# Interface edits in a minibinder against a phage ABA sandwich domain

The target was the phage ABA sandwich domain-containing protein from Paenibacillaceae.

Target sequence: MLLYIDMQCLARLNQAGFIKPCQGGGPSPYDFYDYNGNEWSLGGQLTNESTVLAPQEVYKQGTRLPTITDLMNWLEIEGFVFSITYNGNGYRVIAQDESGKKYKGKGGTLPYALTSIIEKLLLNRKA

Starting binder sequence: DEAEIQRLLKEIGQRSHALNEEIKQVAKEQPETRPNFKLRQAFQAFHLALTEVFLAIRRGEPASVVLAKIEVAQQRLDEAARVLERVQQ

Folding the sequences together gives this model.
């Protein structure tokens, strides 16, 4: 299972007003970043020209890609009860706010389904 | 053997960069598809294995431990290449 979203999904969430929950413990070498148009783990970066380990530059200049855990934490911290269903063909996420109103997000993969529901919830807040 | 480690890392770097360019092309052509998702998962597994190699080097672990981790990274890279071939058929 892909553990993080891509920059396209992150751009959609950012446009809707997404603010990633606080990350404890600082950067992990297992986190993934978009840096210079590539998706890189912070600890495992090579170039075709030389072995390059520049975690500080990737950390400072790149954009950390939110994980499935980050997205689920957002739902929890924001007070949503949610369920995730896989039907063999796609994912569905149902989120319920404190008033009992339900919202649905879908995707062919779990990161896309979570992006869909969070985008919808954020846009609904603006309305 | 430090010379062997450097030779293998150079080889891995060249292979992974070439593979990454093809993976980016698949993602551009087939966004949000299961084949693209499986390809990204395979390449993610390679990057995590490579992270283990660099952590072992940073800790000063014996060359035998570093070489064993390089072998795992090579296996993950080979698997990603096989997935790419299936996607491109």
């Amino acid at each position: 299972m892909l553990l993080y979203i891509d920059m396209q999904c992150l751009a959609r969430l950012n446009q809707a007003g997404f603010i990633k929950p606080c990350q404890g413990g600082g950067p992990s070498p297992y986190d993934f970043y978009d840096y210079n148009g590539n998706e890189w783990s912070l600890g495992g970066q090579l170039t075709n020209e030389s072995t390059v380990l520049a975690p500080q530059e990737v950390y400072k200049q790149g954009t950390r890609l939110p994980t499935i855990t980050d997205l689920m934490n957002w739902l929890e911290i924001e007070g949503f009860v949610f369920s995730i269903t896989y039907n063999g063909n796609g994912y569905r996420v149902i989120a319920q706010d404190e008033s009992g109103k339900k919202y649905k997000g879908k995707g062919g993969t779990l990161p896309y389904a979570l992006t869909s529901i969070i985008e919808k919830l954020l846009l609904n807040r603006k309305a | 053997d430090e010379a062997e480690i450097q030779r293998l890392l150079k080889e891995i770097g060249q292979r992974s960069h070439a593979l990454n360019e093809e993976i980016k092309q698949v993602a551009k052509e087939q966004p949000e598809t299961r084949p693209n998702f499986k390809l990204r998962q395979a390449f993610q597994a390679f990057h995590l294995a490579l992270t283990e190699v660099f952590l072992a080097i940073r800790r000063g672990e014996p060359a035998s431990v570093v070489l064993a981790k390089i072998e795992v990274a090579q296996q993950r890279l080979d698997e990603a290449a096989r997935v790419l071939e299936r996607v491109q058929q």

All structures were generated by a model, and the effects on binding were predicted by scoring them, not measured.

## 1. Q14E

The edit Q14E placed a negative charge on binder helix 1, where Q14 only grazed target N48. Predicted binding was essentially unchanged, and the starting design remained the template for further edits. E14 made the same marginal contact, suggesting a position too peripheral for the charge to matter.

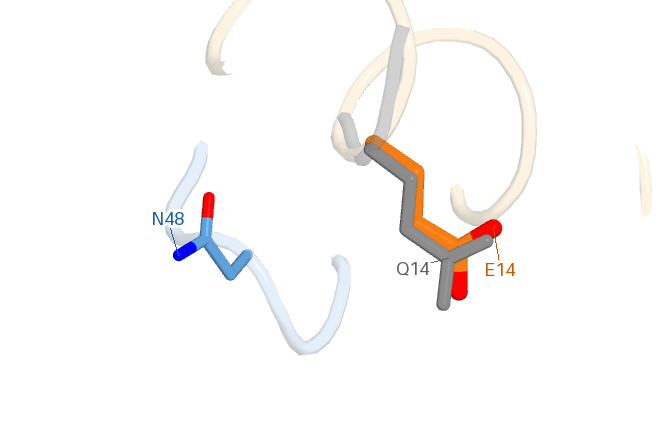
Binder edit Q14E beside target N48, with the old side chain in gray, the new one in orange and the target in blue. Throughout, dashed lines are the polar contacts of just the one model drawn; the text follows the consensus of the predictions, so the two can differ.

## 2. E32D

E32D shortened an acidic side chain in the binder loop that rested against target Y112. The variant was superior by the score and became the template. D32 kept that contact, packed against target G107 and G108, and hydrogen-bonded to the G108 and T109 backbone and the T109 side chain. The shorter reach probably positioned the carboxylate to accept bonds from this target loop.

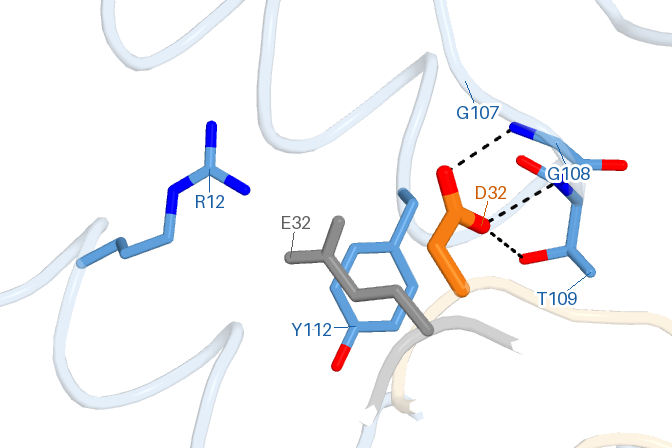
Binder edit E32D with target G107, G108, T109 and Y112.

## 3. A27L and H47N

This step combined A27L in binder helix 1 with H47N in helix 2. The A27 backbone had hydrogen-bonded to target Q8, while H47 touched target F32 and bonded through its backbone to S41. The pair gave a predicted gain, and both edits entered the template.

L27 made no persistent contact. N47 kept the histidine's contacts, adding packing against target W40 and S41 and hydrogen bonds to the S41 side chain and the S41 and G44 backbone. Its compact amide, both a donor and an acceptor, was the likelier contributor, although neither edit was tested alone.

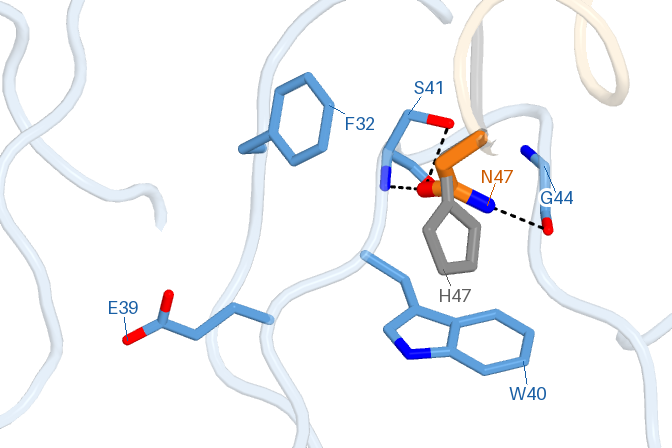
Binder edit H47N with target F32, W40, S41 and G44.

## 4. F43Q and F54N

F43Q and F54N replaced aromatic rings on binder helix 2 with amides. F43 had lain against target W40, and F54 against target G44, L46 and V52. The variant underperformed the template in silico and was dropped. Q43 only brushed target E39, while N54 retained V52 and hydrogen-bonded to the G44 backbone. Binder H17 also lost target W40 and L46. Reduced nonpolar packing was a plausible cause, but each edit's share was unresolved.

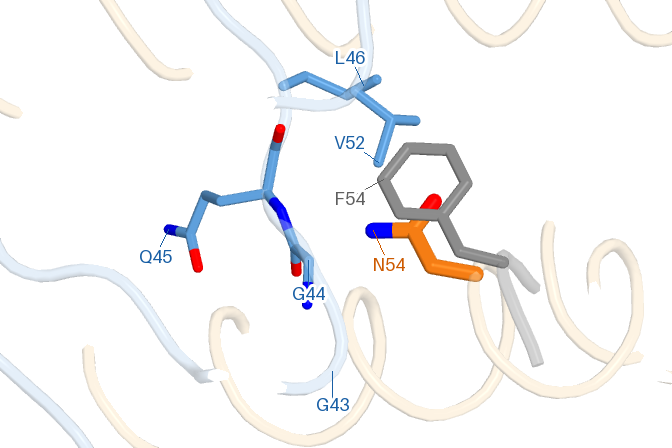
Binder edit F54N with target G44, L46 and V52.

## 5. D32E

D32E restored glutamate where binder D32 had hydrogen-bonded to target G108 and T109. The reversion was predicted to diminish binding, so D32 stayed. E32 touched only target Y112. With charge unchanged, the result pointed to carboxylate placement as the important feature.

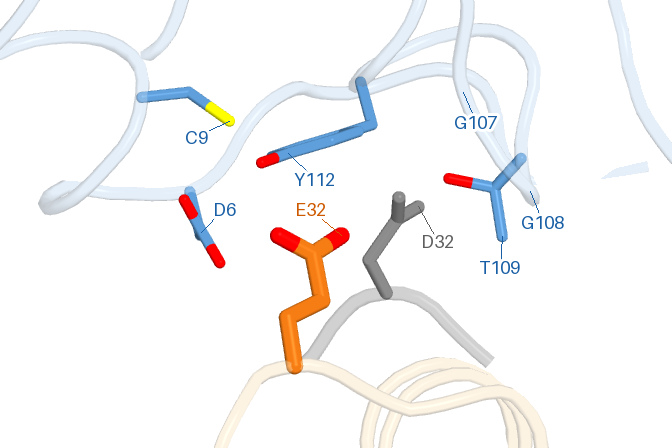
Binder edit D32E with target G108, T109 and Y112.

## 6. D32A

D32A removed the binder carboxylate that engaged target G108 and T109. This design was inferior to the template by the score and was set aside. A32 still packed against target Y112, but that contact apparently could not replace the missing hydrogen bonds.

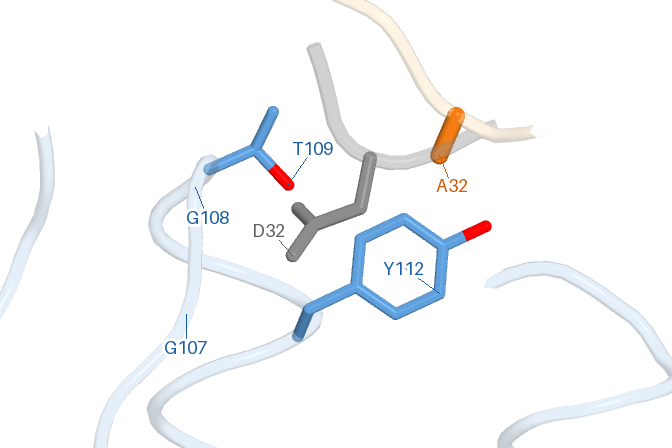
Binder edit D32A near target G107, G108, T109 and Y112.

## 7. P31Y

P31Y introduced an aromatic ring into the binder loop, where P31 had touched target Y112. A predicted loss followed, and the template kept proline. Y31 reached both Q8 and Y112 of the target, so the contacts did not explain the result. Proline's rigidity may have helped shape the loop beside binder D32.

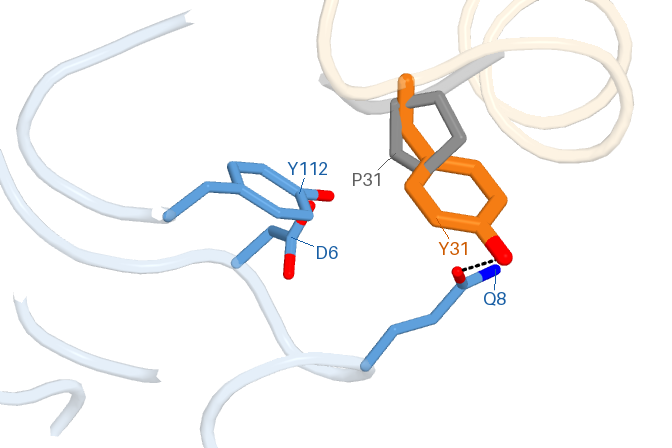
Binder edit P31Y with target D6, Q8 and Y112.

## 8. F43V and E52R

F43V and E52R altered binder helix 2, where F43 had contacted target W40 and E52 had packed against and hydrogen-bonded to target Y30. The variant was expected to be a far weaker binder than the template and was discarded. V43 had no lasting target contact, and R52 touched Y30 without the hydrogen bond. Binder H17 and N20 also lost their packing against W40. Either edit, or both, could have been responsible.

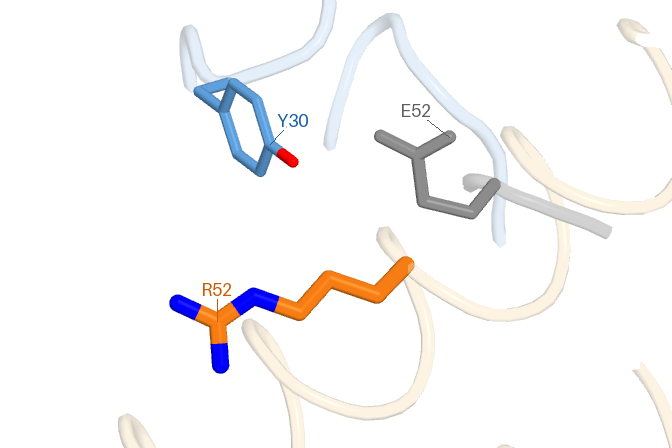
Binder edit E52R beside target Y30.

## 9. D32S

D32S substituted a hydroxyl for the binder carboxylate bonded to target G108 and T109. It underperformed in silico, leaving the template unchanged. S32 merely skimmed target Y112 and made none of those bonds, suggesting that a small polar group was no substitute for aspartate.

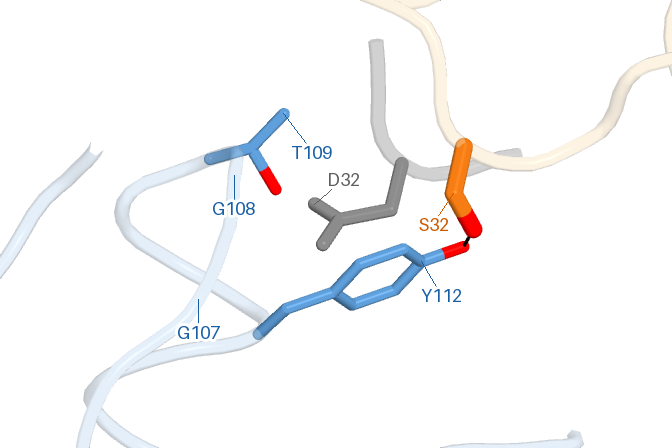
Binder edit D32S with target G108, T109 and Y112.

## 10. Q44R

Q44R put a longer, positive side chain on binder helix 2, where Q44 had leaned on target F32. The edit was predicted to boost binding and joined the template. R44 packed against target Y4 and F32, hydrogen-bonded to the Y4 and I5 backbone, and formed a salt bridge with E39. Binder R40 also gained a salt bridge to target D6. Arginine probably suited this mix of aromatic rings, backbone carbonyls and negative charge.

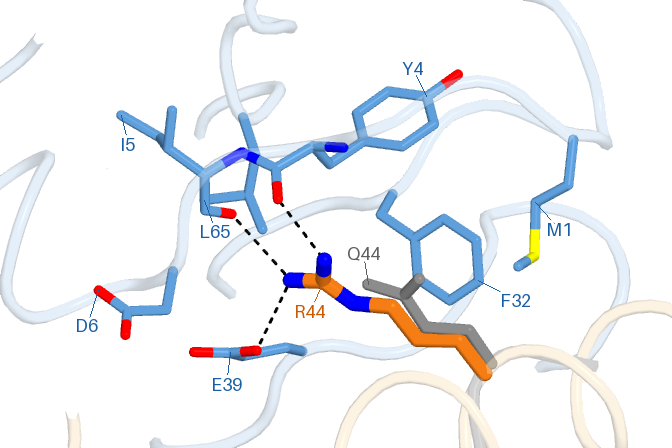
Binder edit Q44R with target Y4, I5, F32 and E39.

## 11. F37Y

F37Y added a hydroxyl to a ring on binder helix 2 that contacted target L3, T109 and P111. The variant was comparable to the template by the score and was not adopted. Y37 kept T109 and P111 but not L3, implying some tolerance in how the ring sat.

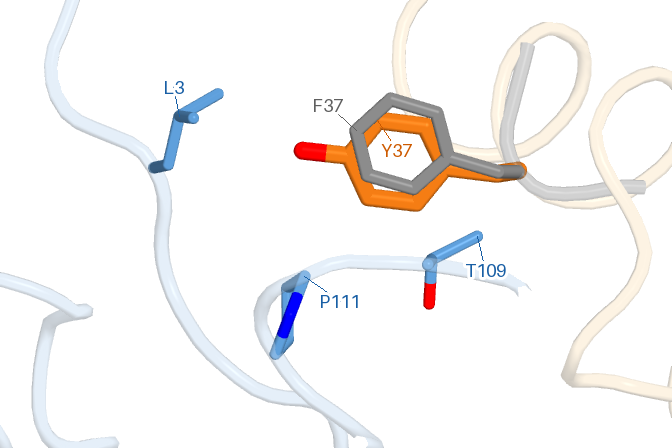
Binder edit F37Y with target L3, T109 and P111.

## 12. F54M

F54M exchanged the binder ring lying against target G44, L46 and L53 for a flexible nonpolar chain. Predicted binding hardly moved, and F54 was retained. M54 made only glancing contact with target G43 and L46, while binder L50 picked up target G44. The ring appeared dispensable, perhaps because L50 compensated.

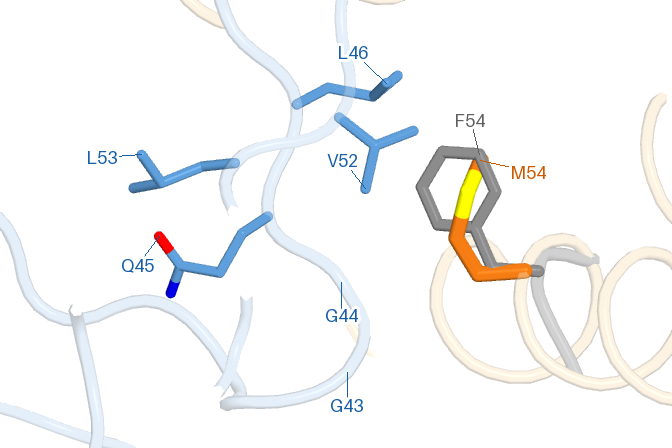
Binder edit F54M with target G43, G44, L46 and L53.

## 13. L50N

L50N placed an amide on binder helix 2, where leucine had packed against target L46. The result was a predicted loss, and the edit was dropped. N50 hydrogen-bonded to the target G44 backbone but left L46, and binder H17 lost its contacts with target W40 and L46. The new bond apparently did not offset the disrupted packing.

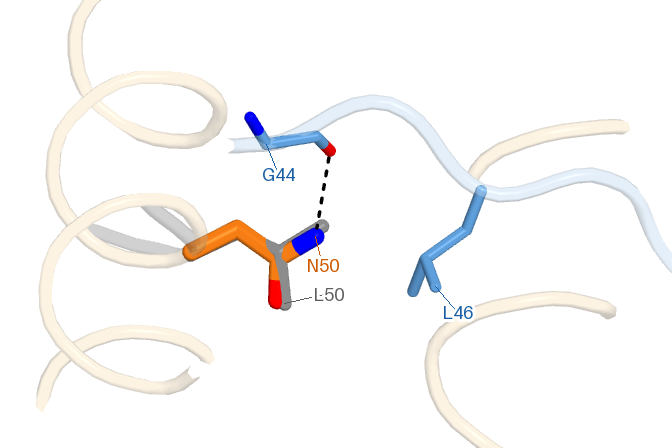
Binder edit L50N with target G44 and L46.

## 14. R40S and L48I

R40S and L48I were made together on binder helix 2. R40 had formed salt bridges with target D6 and E39, and L48 had touched target M1, Y30 and F32. The pair was inferior to the template by the score and was not kept. I48 preserved the leucine's partners, whereas S40 only grazed E39. The missing salt bridges were the likelier cause, though R40S was not isolated.

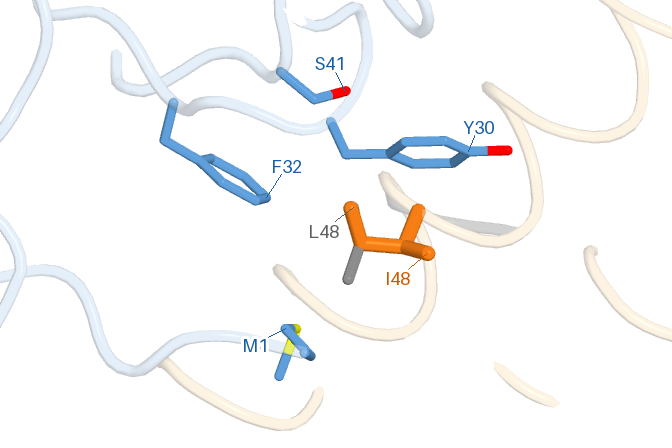
Binder edit L48I with target M1, Y30 and F32.

## 15. H17S and N47S

H17S and N47S shortened side chains on binder helices 1 and 2. H17 had packed against target W40, L46, T47 and N48, bonding to the L46 and N48 backbone, while N47 engaged target F32, W40, S41 and G44. The variant was expected to be a weaker binder, so the template stood. S17 scarcely reached N48, and S47 kept F32 and the bonds to S41 but lost W40 and G44. Serine was probably too short at one or both sites.

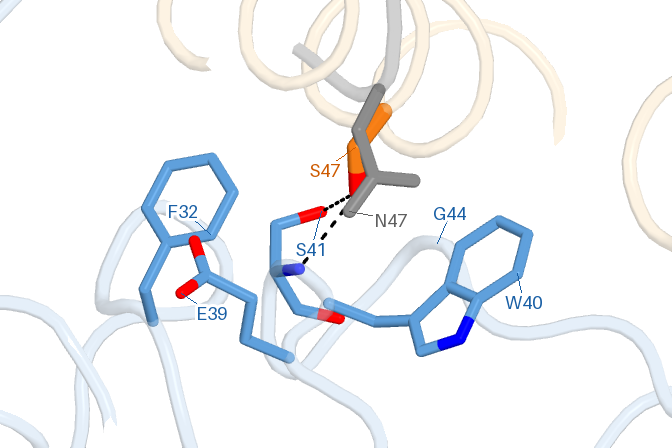
Binder edit N47S with target F32, W40, S41 and G44.

## 16. F43Y and A45F

F43Y and A45F enlarged residues on binder helix 2, where F43 had rested on target W40 and A45 had lightly touched target M1. The predicted loss was large, and neither edit was retained. Neither new ring held a stable target contact, and binder H17 lost W40 and L46. Added bulk may have shifted the helices against the target, but the effect could not be assigned to either edit.

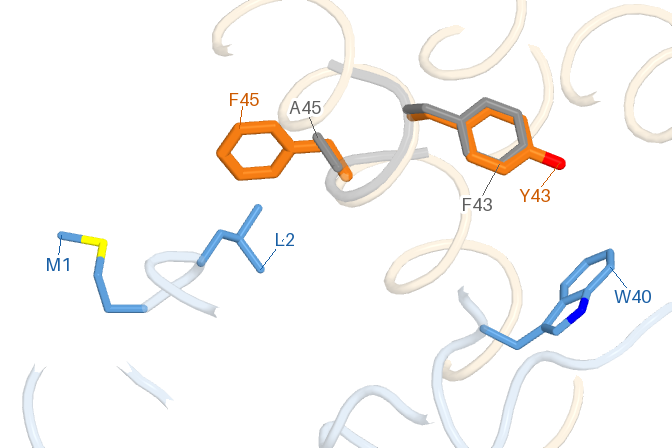
Binder edits F43Y and A45F with target M1, L2 and W40.

## 17. R44E

R44E reversed the charge of the binder residue that paired with target E39 and bonded to the Y4 and I5 backbone. The variant underperformed the template in silico, and R44 stayed. E44 still packed against target Y4 and F32 but lost the polar contacts, and binder R40 lost its salt bridge to target D6. A carboxylate cannot donate hydrogen bonds to carbonyls and was probably repelled by E39.

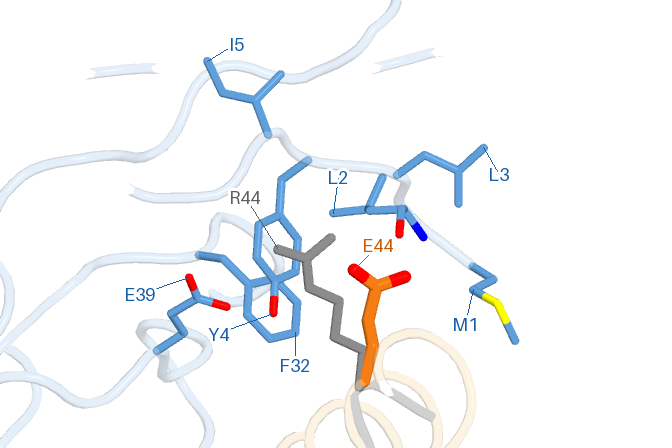
Binder edit R44E with target Y4, I5, F32 and E39.

## Final design and predicted preferences

The best design carried A27L, E32D, Q44R and H47N. It was far superior to the starting design by the score, and its interface was predicted with confidence.

Final binder sequence: DEAEIQRLLKEIGQRSHALNEEIKQVLKEQPDTRPNFKLRQAFRAFNLALTEVFLAIRRGEPASVVLAKIEVAQQRLDEAARVLERVQQ

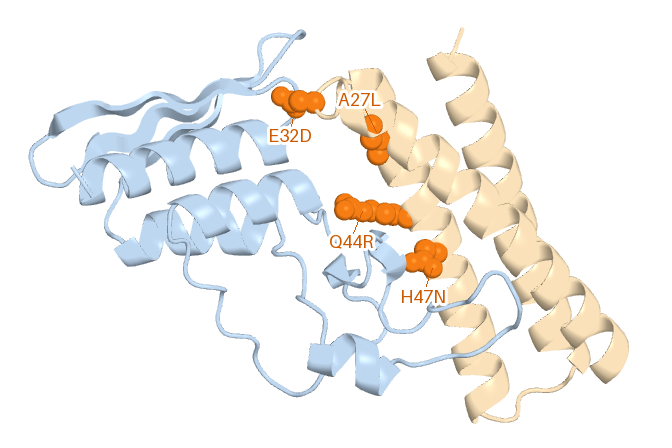
The final complex, with the target in pale blue, the binder in pale orange and the side chains that differ from the start as orange spheres.

The predictions most clearly favored aspartate at binder position 32, facing target G108 and T109, and arginine at position 44, facing target E39 and nearby backbone. Single edits also supported proline at binder position 31 and leucine at 50, the latter against target L46.

Paired edits gave less certain support to binder N47 against target S41, R40 against the acidic D6 and E39, E52 against Y30, and H17 and F43 around W40. Every variant replacing F43 fared worse, though each carried another edit. Binder position 14 tolerated glutamate, 37 tyrosine and 54 methionine.

The predictions disfavored a longer or uncharged side chain at binder position 32, negative charge at 44, tyrosine at 31, and trading nonpolar packing around target W40 and L46 for an isolated hydrogen bond.